# Substitutions in an antibody Fv against a cell wall-binding repeat-containing protein

The binder, an antibody Fv, covers a largely nonpolar surface of a cell wall-binding repeat-containing protein, made up of a strand, a helix and neighbouring loops. All structures and outcomes here are model predictions, and none has been checked by experiment.

Target sequence: MRSGIVYIASGENYPDALSASAAAVQEYAPVFLVTKNSIPDATKAVLSSFKPLRIVVLGGPNTISDAVVSEIGQYLRP

Starting design: VH: QVQLVQSGAEMKKPGSSVKVSCKASGGTFRIYAIDWVRQAPGQGLEWMGGILPIFGTTKYAEKFQGRLTITADRATNTAYMELSSLRFEDTAIYYCARLVIVGFIPGPIDYWGQGTLVTVSS VL: DIVMTQSPLSLPVTPGEPASISCRSNQSLVLGGDLNLLNWYLQRPGQSPQVLIYFASLRAPGVPDRFSGSGSGTDFTLKISRVEAEDVGVYYCMQSLQYPLTFGPGTKVDIK

Structure prediction before any mutation:
Amino acid sequence: MRSGIVYIASGENYPDALSASAAAVQEYAPVFLVTKNSIPDATKAVLSSFKPLRIVVLGGPNTISDAVVSEIGQYLRP
Amino acid sequence: QVQLVQSGAEMKKPGSSVKVSCKASGGTFRIYAIDWVRQAPGQGLEWMGGILPIFGTTKYAEKFQGRLTITADRATNTAYMELSSLRFEDTAIYYCARLVIVGFIPGPIDYWGQGTLVTVSS
Amino acid sequence: DIVMTQSPLSLPVTPGEPASISCRSNQSLVLGGDLNLLNWYLQRPGQSPQVLIYFASLRAPGVPDRFSGSGSGTDFTLKISRVEAEDVGVYYCMQSLQYPLTFGPGTKVDIK
Repeated sequence: MRSGIVYIASGENYPDALSASAAAVQEYAPVFLVTKNSIPDATKAVLSSFKPLRIVVLGGPNTISDAVVSEIGQYLRP
Repeated sequence: QVQLVQSGAEMKKPGSSVKVSCKASGGTFRIYAIDWVRQAPGQGLEWMGGILPIFGTTKYAEKFQGRLTITADRATNTAYMELSSLRFEDTAIYYCARLVIVGFIPGPIDYWGQGTLVTVSS
Repeated sequence: DIVMTQSPLSLPVTPGEPASISCRSNQSLVLGGDLNLLNWYLQRPGQSPQVLIYFASLRAPGVPDRFSGSGSGTDFTLKISRVEAEDVGVYYCMQSLQYPLTFGPGTKVDIK
């Protein structure tokens, strides 16, 4: 959150090794979990409040759909 | 539709242990935490601890540290709590609850199980 | 630990009347300047709790619009614009800013 960067990853396909890394860096560049086709409502509320400067999507369209990626982009700071 | 179904009521003696299960269905198990909240007869709600299955991480309220173990089986979408060294004051309804986690910040509990009555008596 | 208090602890109502429940914390629940990590639950008699309001003011899916939440920082209010018989039960606030998660003592809403 301090860096202005948010990572988006699928909780359905998130490898265990990345889970340990994600836990260690959450305070500086948090990883928000989605499913392939949806964003949890509370996660949307946090994204809307934070208005990140950059969003990094971890995975391709088979992991996180183009519809979810498009919706996530709407939370970027103008 | 999201549903949390808990195991049935338990009658226990002081000094024994109880293990309560919570099976989640109708939603994504892995991206939410499963927390345990208890309610003694006529009393309010007390958070005990929780597990975030995707990371395998657990948190416990200090008063339960050493007696409470929370686990999850991702293959069956089931969380468990085990409370050992039971005392009379552990008599309560035990709820499992789905907690939304956003980054490291705990969010709302959005679904609750039906509750499991654990009675500790001689 | 963050201590949560509620007032009143008991609230007798007549159906059709408004109701208001206060929740206070001993620490600010604000994250990022405008996100308040305060949630409201209703436990009807003999039932599990259910979420009404999350992040102080957002209604959970399926919650009627007669329920509204407001407040920020350390002071929060749940309002019911017109109480219905099905609204009887105990209302709890809960902070979700930090572990351990802590609840208020509850406000019992009952028909006079």

Binder residues are labelled HC (heavy chain) or LC (light chain), and unlabelled residues belong to the target. Numbering is sequential along each chain, not by an antibody scheme. Each trial modifies the current lead, initially the starting design, and is compared with it.

## Trial 1. HC Val100Thr

HC Val100Thr leaves the predicted hold on the target about as it was. In CDR-H3, threonine rests against Ala42 as the similarly shaped valine does, and its hydroxyl finds no partner on the target. A few contacts elsewhere lapse at no evident cost. The current lead is unchanged.

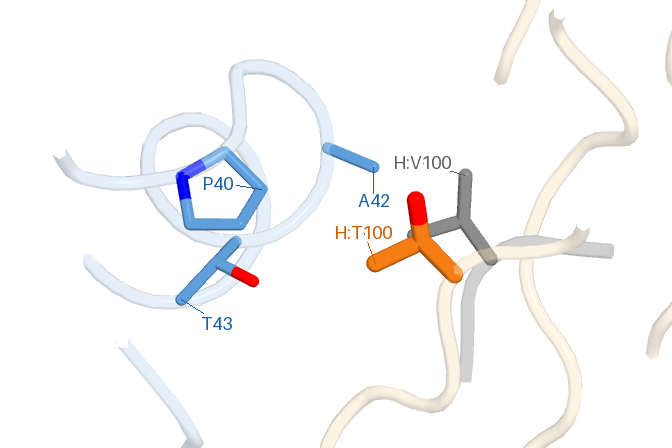
HC Val100Thr near Pro40, Ala42 and Thr43, with the old side chain gray, the new one orange and target residues blue. Here and below, any dashes link polar atoms that lie close in one sampled model; a bond that most other predictions lack is treated as absent in the text.

## Trial 2. HC Arg30Asp + HC Phe55Lys

Introducing HC Arg30Asp + HC Phe55Lys decreases predicted affinity. In the current lead, HC Arg30 (CDR-H1) hydrogen-bonds to the Glu12 backbone, and HC Phe55 (CDR-H2) lies against Tyr14, Ser19 and Leu33. The variant cannot be placed reliably. An acid near Glu12 and a charge on a nonpolar patch are both plausible liabilities, and neither is kept.

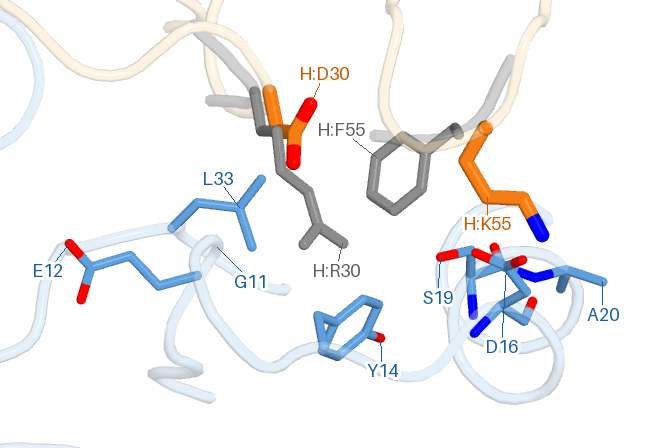
HC Arg30Asp + HC Phe55Lys overlaid on the earlier pose, near Glu12, Tyr14, Ser19 and Leu33.

## Trial 3. HC Arg30His + HC Val102Trp

According to the model, HC Arg30His + HC Val102Trp likely diminishes binding greatly. No dependable pose emerges. HC Val102 of CDR-H3 normally nestles among Phe32, Ala42, Thr43 and Val46, where tryptophan is probably too bulky, although histidine may also forfeit the bond to Glu12. Both are dropped.

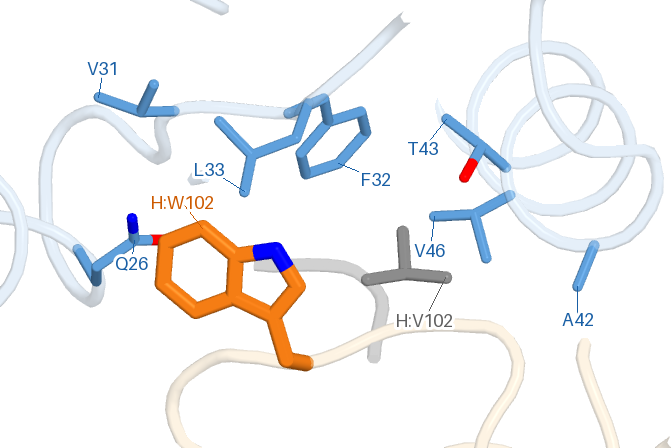
HC Val102Trp overlaid on the earlier pose, among Phe32, Ala42, Thr43 and Val46.

## Trial 4. LC Gly32Asn

LC Gly32Asn makes the predicted hold tighter. The CDR-L1 glycine only grazes Phe50, whereas asparagine packs against it and hydrogen-bonds to both the backbone and side chain of Ser49. An amide appears well suited to this polar end of the helix. Although the HC Arg30 bond to Glu12 is lost, the variant becomes the current lead.

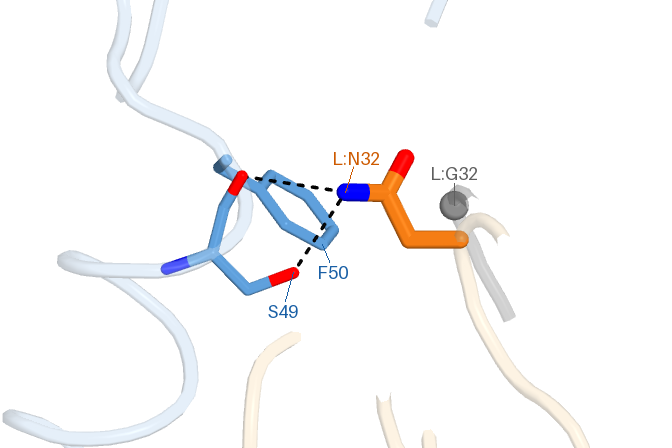
LC Gly32Asn beside Ser49 and Phe50.

## Trial 5. HC Phe104Leu + LC Leu35His

Introducing HC Phe104Leu + LC Leu35His lowers computed affinity. HC Phe104 has no stable contact in the current lead, and leucine merely brushes Val31. In CDR-L1, LC His35 retains the leucine's contacts with Val46 and Ser49, reaches Ala45 and hydrogen-bonds to Ser49. However, LC Asn32 loses its bonds and packing, so the new bond may displace better interactions. The pair is discarded.

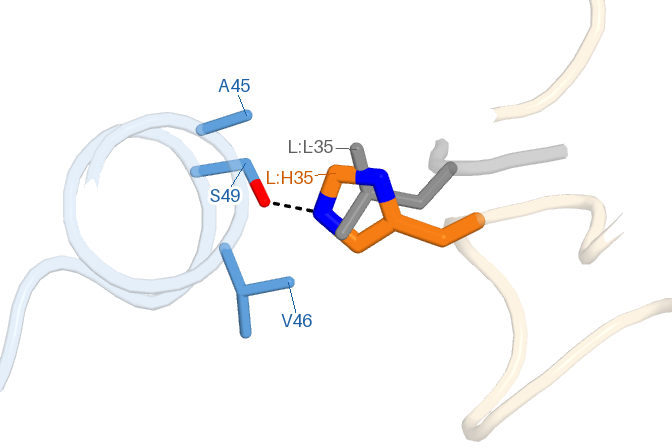
LC Leu35His against Ala45, Val46 and Ser49.

## Trial 6. HC Tyr32His + HC Ile54Gly

The model indicates that HC Tyr32His + HC Ile54Gly likely weakens binding. The smaller histidine in CDR-H1 keeps little of the tyrosine's contact with Pro40. In CDR-H2, glycine trades packing against Gly11, Tyr14 and Leu33 for a backbone hydrogen bond to Tyr14, which probably cannot repay the lost nonpolar surface. Neither is retained.

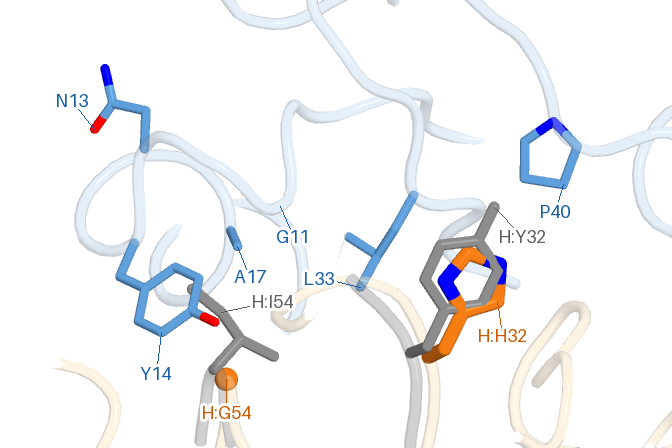
HC Tyr32His + HC Ile54Gly near Gly11, Tyr14, Leu33 and Pro40.

## Trial 7. HC Thr28Ser + HC Val100Asp

HC Thr28Ser + HC Val100Asp tightens the modelled hold. HC Ser28 in CDR-H1 lightly touches Glu12 and Thr35, where threonine had no stable contact in the current lead. HC Asp100 keeps the packing on Ala42 and adds a hydrogen bond to its backbone, while LC Tyr54 loses its packing there. A carboxylate suits the free backbone NH groups at the start of a helix, a plausible though unisolated source of the gain. Both are carried forward.

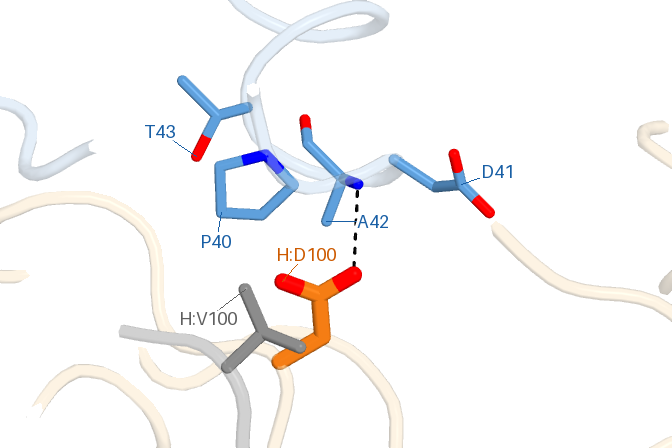
HC Val100Asp beside Pro40, Asp41, Ala42 and Thr43.

## Trial 8. LC Leu31Met + LC Phe55Tyr

Introducing LC Leu31Met + LC Phe55Tyr sharply decreases predicted affinity. In the current lead, LC Leu31 (CDR-L1) skims Ser49 and Phe50, and LC Phe55 (CDR-L2) lies on Ala42 and Ala45. The variant has no reliable pose. A hydroxyl may fit poorly against these alanines, but the methionine could also contribute. Both are set aside.

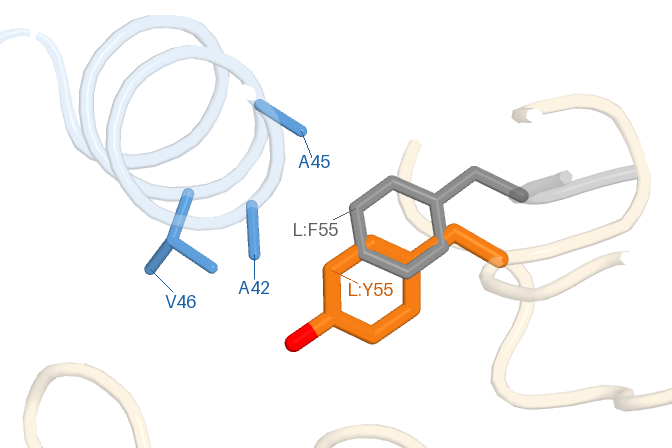
LC Phe55Tyr near Ala42, Ala45 and Val46.

## Trial 9. HC Gly103Tyr + LC Asp34Leu

In the model, HC Gly103Tyr + LC Asp34Leu likely diminishes binding severely. The pose again becomes uncertain. HC Gly103 in CDR-H3 passes close to Val31 and Phe32, perhaps leaving no room for a ring, and leucine cannot reproduce the hydrogen bond from LC Asp34 in CDR-L1 to Ser49. The current lead stands.

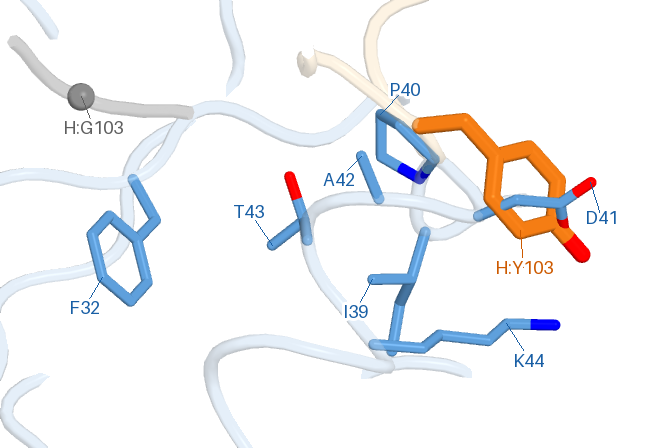
HC Gly103Tyr overlaid on the earlier pose, near Phe32 and the stretch from Ile39 to Lys44.

## Trial 10. HC Pro108Phe + LC Pro61Gly

HC Pro108Phe + LC Pro61Gly leaves the predicted hold tighter. In CDR-H3, phenylalanine extends the proline's contact with Ala42 to Asp41, and HC Asp100 gains a hydrogen bond to the Asp41 backbone. LC position 61 (CDR-L2) has no stable target contact with either residue. Better coverage of the helix start is the likelier explanation, though an indirect effect of glycine remains possible. Both join the current lead.

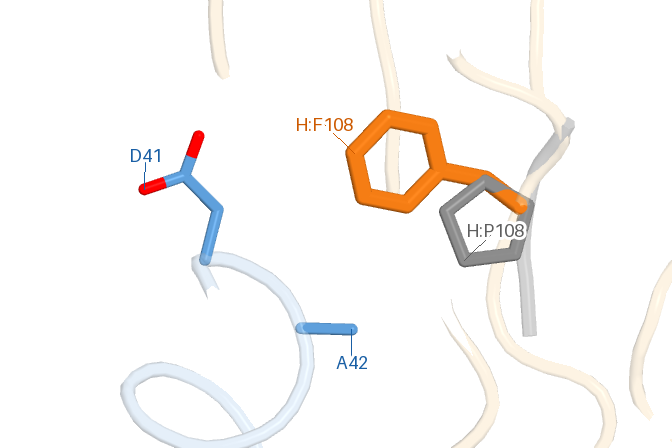
HC Pro108Phe against Asp41 and Ala42.

## Trial 11. HC Arg30Met + LC Asn32Thr

Introducing HC Arg30Met + LC Asn32Thr leaves computed affinity essentially unchanged. HC Arg30 by now only grazes Gly11 and Glu12, and methionine grazes just Gly11. LC Thr32 gives up the Ser49 bonds and Phe50 packing, while LC Leu35 picks up Ala45. Either the asparagine's contacts are dispensable here or other changes offset their loss. The pair is not adopted.

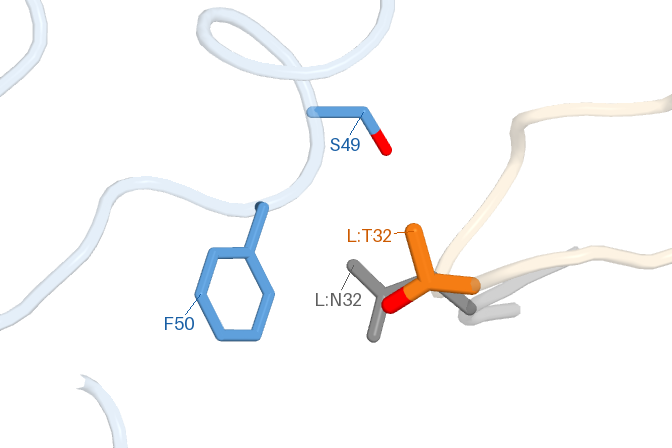
LC Asn32Thr beside Ser49 and Phe50.

## Trial 12. LC Leu35Ser + LC Tyr54Ile

The model suggests that LC Leu35Ser + LC Tyr54Ile likely reduces binding greatly. No trustworthy pose is found. Serine is probably too small to replace the leucine's packing on Val46 and Ser49. The framework residue LC Tyr54 has only marginal contact with Asp41 but may support nearby loops. Neither substitution is kept.

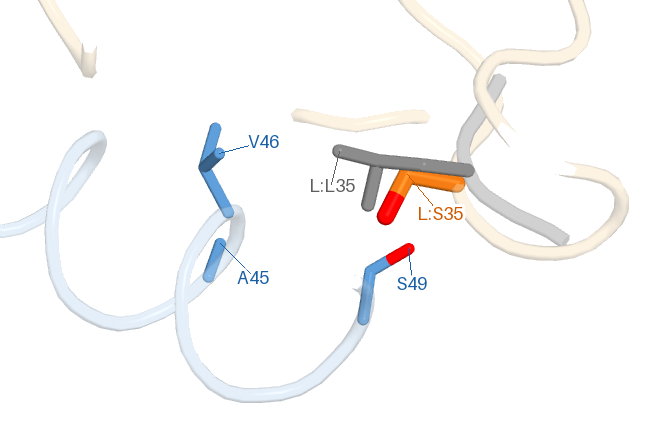
LC Leu35Ser overlaid on the earlier pose, near Ala45, Val46 and Ser49.

## Trial 13. HC Val102His + HC Ile105Tyr

HC Val102His + HC Ile105Tyr leaves the modelled hold much looser. Histidine still meets Phe32, Ala42 and Val46 but loses Thr43, and tyrosine abandons the packing of HC Ile105, also in CDR-H3, on Val46. As in trial 3, a larger ring at HC position 102 accompanies a large loss, suggesting a site that prefers a compact aliphatic group. Both are rejected.

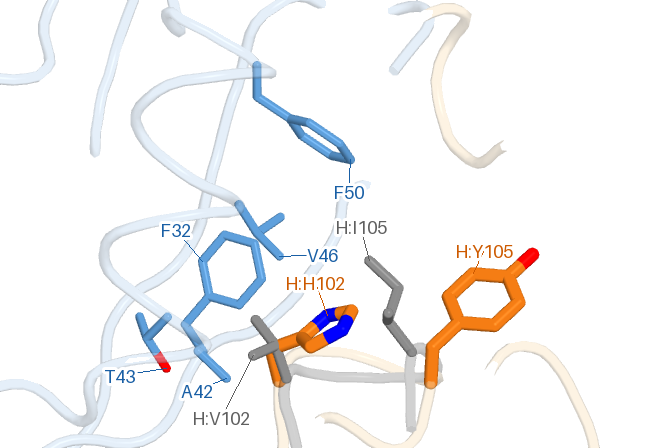
HC Val102His + HC Ile105Tyr near Phe32, Ala42, Thr43, Val46 and Phe50.

## Trial 14. HC Arg30Met + HC Ala33Ser

Introducing HC Arg30Met + HC Ala33Ser increases predicted affinity. Methionine keeps only the arginine's faint contact with Gly11, and HC position 33 in CDR-H1 makes no stable target contact before or after. The contacts do not explain the gain, and trial 11 does not isolate the methionine's share. Both pass into the current lead.

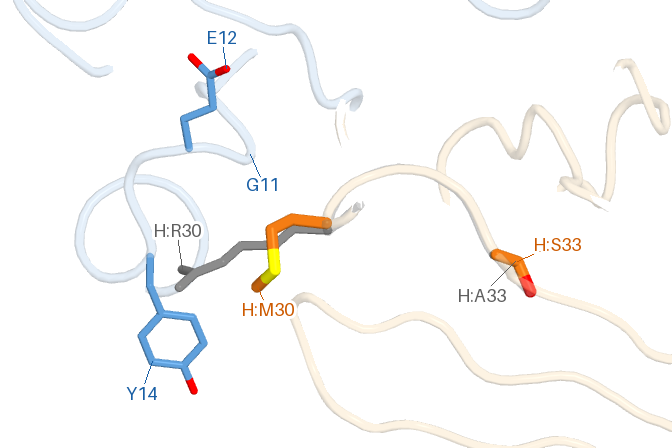
HC Arg30Met + HC Ala33Ser near Gly11, Glu12 and Tyr14.

## Trial 15. LC Asn32His + LC Phe55Tyr

By the model's account, LC Asn32His + LC Phe55Tyr likely diminishes binding substantially. Histidine preserves the asparagine's contacts and adds a bond from its own backbone to Ser49, while tyrosine still covers Ala42 and Ala45. LC Asp34 loses its Ser49 bond, which only partly explains so large a drop. LC Phe55Tyr also features in trial 8, making it suspect, though it is never tested alone. The current lead is retained.

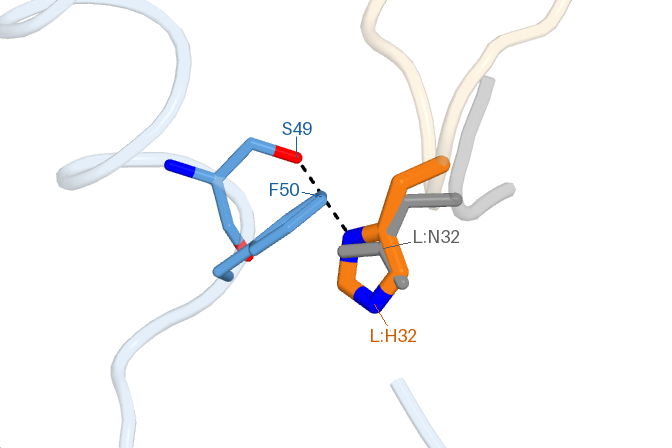
LC Asn32His beside Ser49 and Phe50.

## Trial 16. HC Ser28Thr + HC Ile105Arg

HC Ser28Thr + HC Ile105Arg loosens the predicted hold. Threonine makes fuller contact with Thr35 than serine does, but arginine loses the isoleucine's light touch on Val46. A long, charged side chain may be ill suited to this nonpolar neighbourhood. Neither is carried forward.

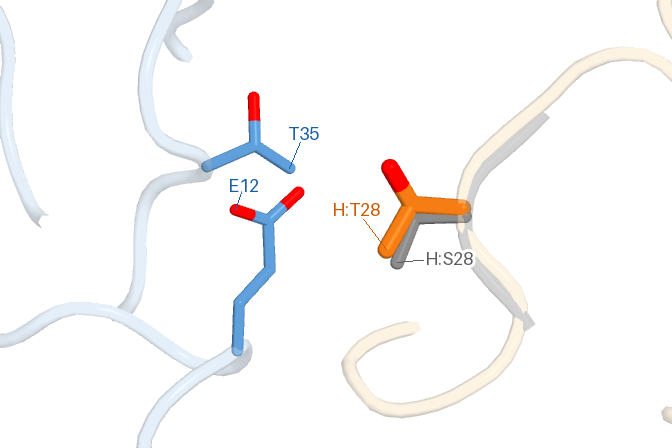
HC Ser28Thr near Glu12 and Thr35.

## Trial 17. HC Ile105Leu

Introducing HC Ile105Leu decreases computed affinity. Both isomers just reach Val46, so the contacts do not account for the difference. The β-branched isoleucine may help shape CDR-H3, which would also fit the losses with tyrosine and arginine. Isoleucine stays.

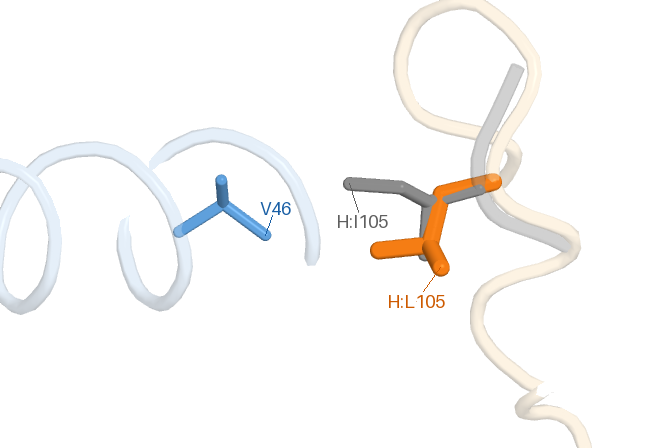
HC Ile105Leu beside Val46.

## The best design

The best design comes from trial 14 and carries HC Thr28Ser + HC Arg30Met + HC Ala33Ser + HC Val100Asp + HC Pro108Phe + LC Gly32Asn + LC Pro61Gly. It is predicted to bind far better than the starting design, with moderate confidence in the modelled interface.

Final design: VH: QVQLVQSGAEMKKPGSSVKVSCKASGGSFMIYSIDWVRQAPGQGLEWMGGILPIFGTTKYAEKFQGRLTITADRATNTAYMELSSLRFEDTAIYYCARLDIVGFIPGFIDYWGQGTLVTVSS VL: DIVMTQSPLSLPVTPGEPASISCRSNQSLVLNGDLNLLNWYLQRPGQSPQVLIYFASLRAGGVPDRFSGSGSGTDFTLKISRVEAEDVGVYYCMQSLQYPLTFGPGTKVDIK

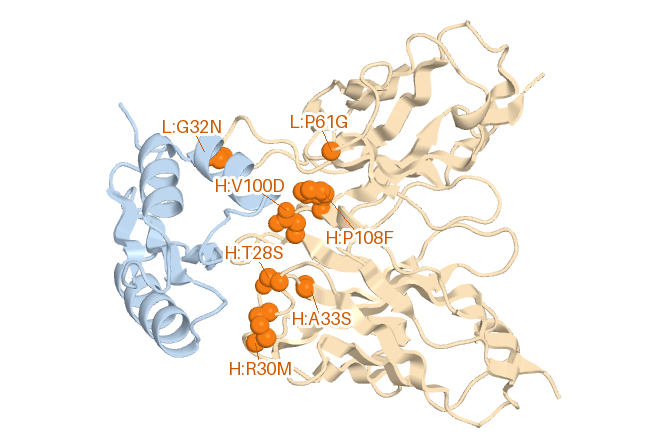
The final complex, with the target pale blue, the binder pale orange and side chains that differ from the start as orange spheres.

## What the target wants from a binder

The predictions favor a nonpolar centre with hydrogen bonds at both ends of the helix running from Asp41 to Phe50. At the centre, compact HC Val102 fits among Phe32, Ala42, Thr43 and Val46, while LC Leu35 and LC Phe55 cover the helix face. Hydrophobic HC Ile31, HC Ile54 and HC Phe55 cover the patch around Gly11, Tyr14 and Leu33, and aromatic HC Tyr32 lies on Pro40.

At the start of the helix, the model favors a backbone hydrogen-bond acceptor, HC Asp100, alongside the ring of HC Phe108. At the far end it favors short polar side chains facing Ser49, namely LC Asp34 and LC Asn32, although a variant with threonine in place of the latter performs comparably.

The predictions argue against replacing HC Ile105, even with leucine. On the weaker evidence of paired substitutions, they also disfavor rings at HC positions 102 and 103, tyrosine at LC position 55, and shrinking or charging the nonpolar contact residues. A new hydrogen bond is unlikely to help if it costs existing packing or a neighbour's bond.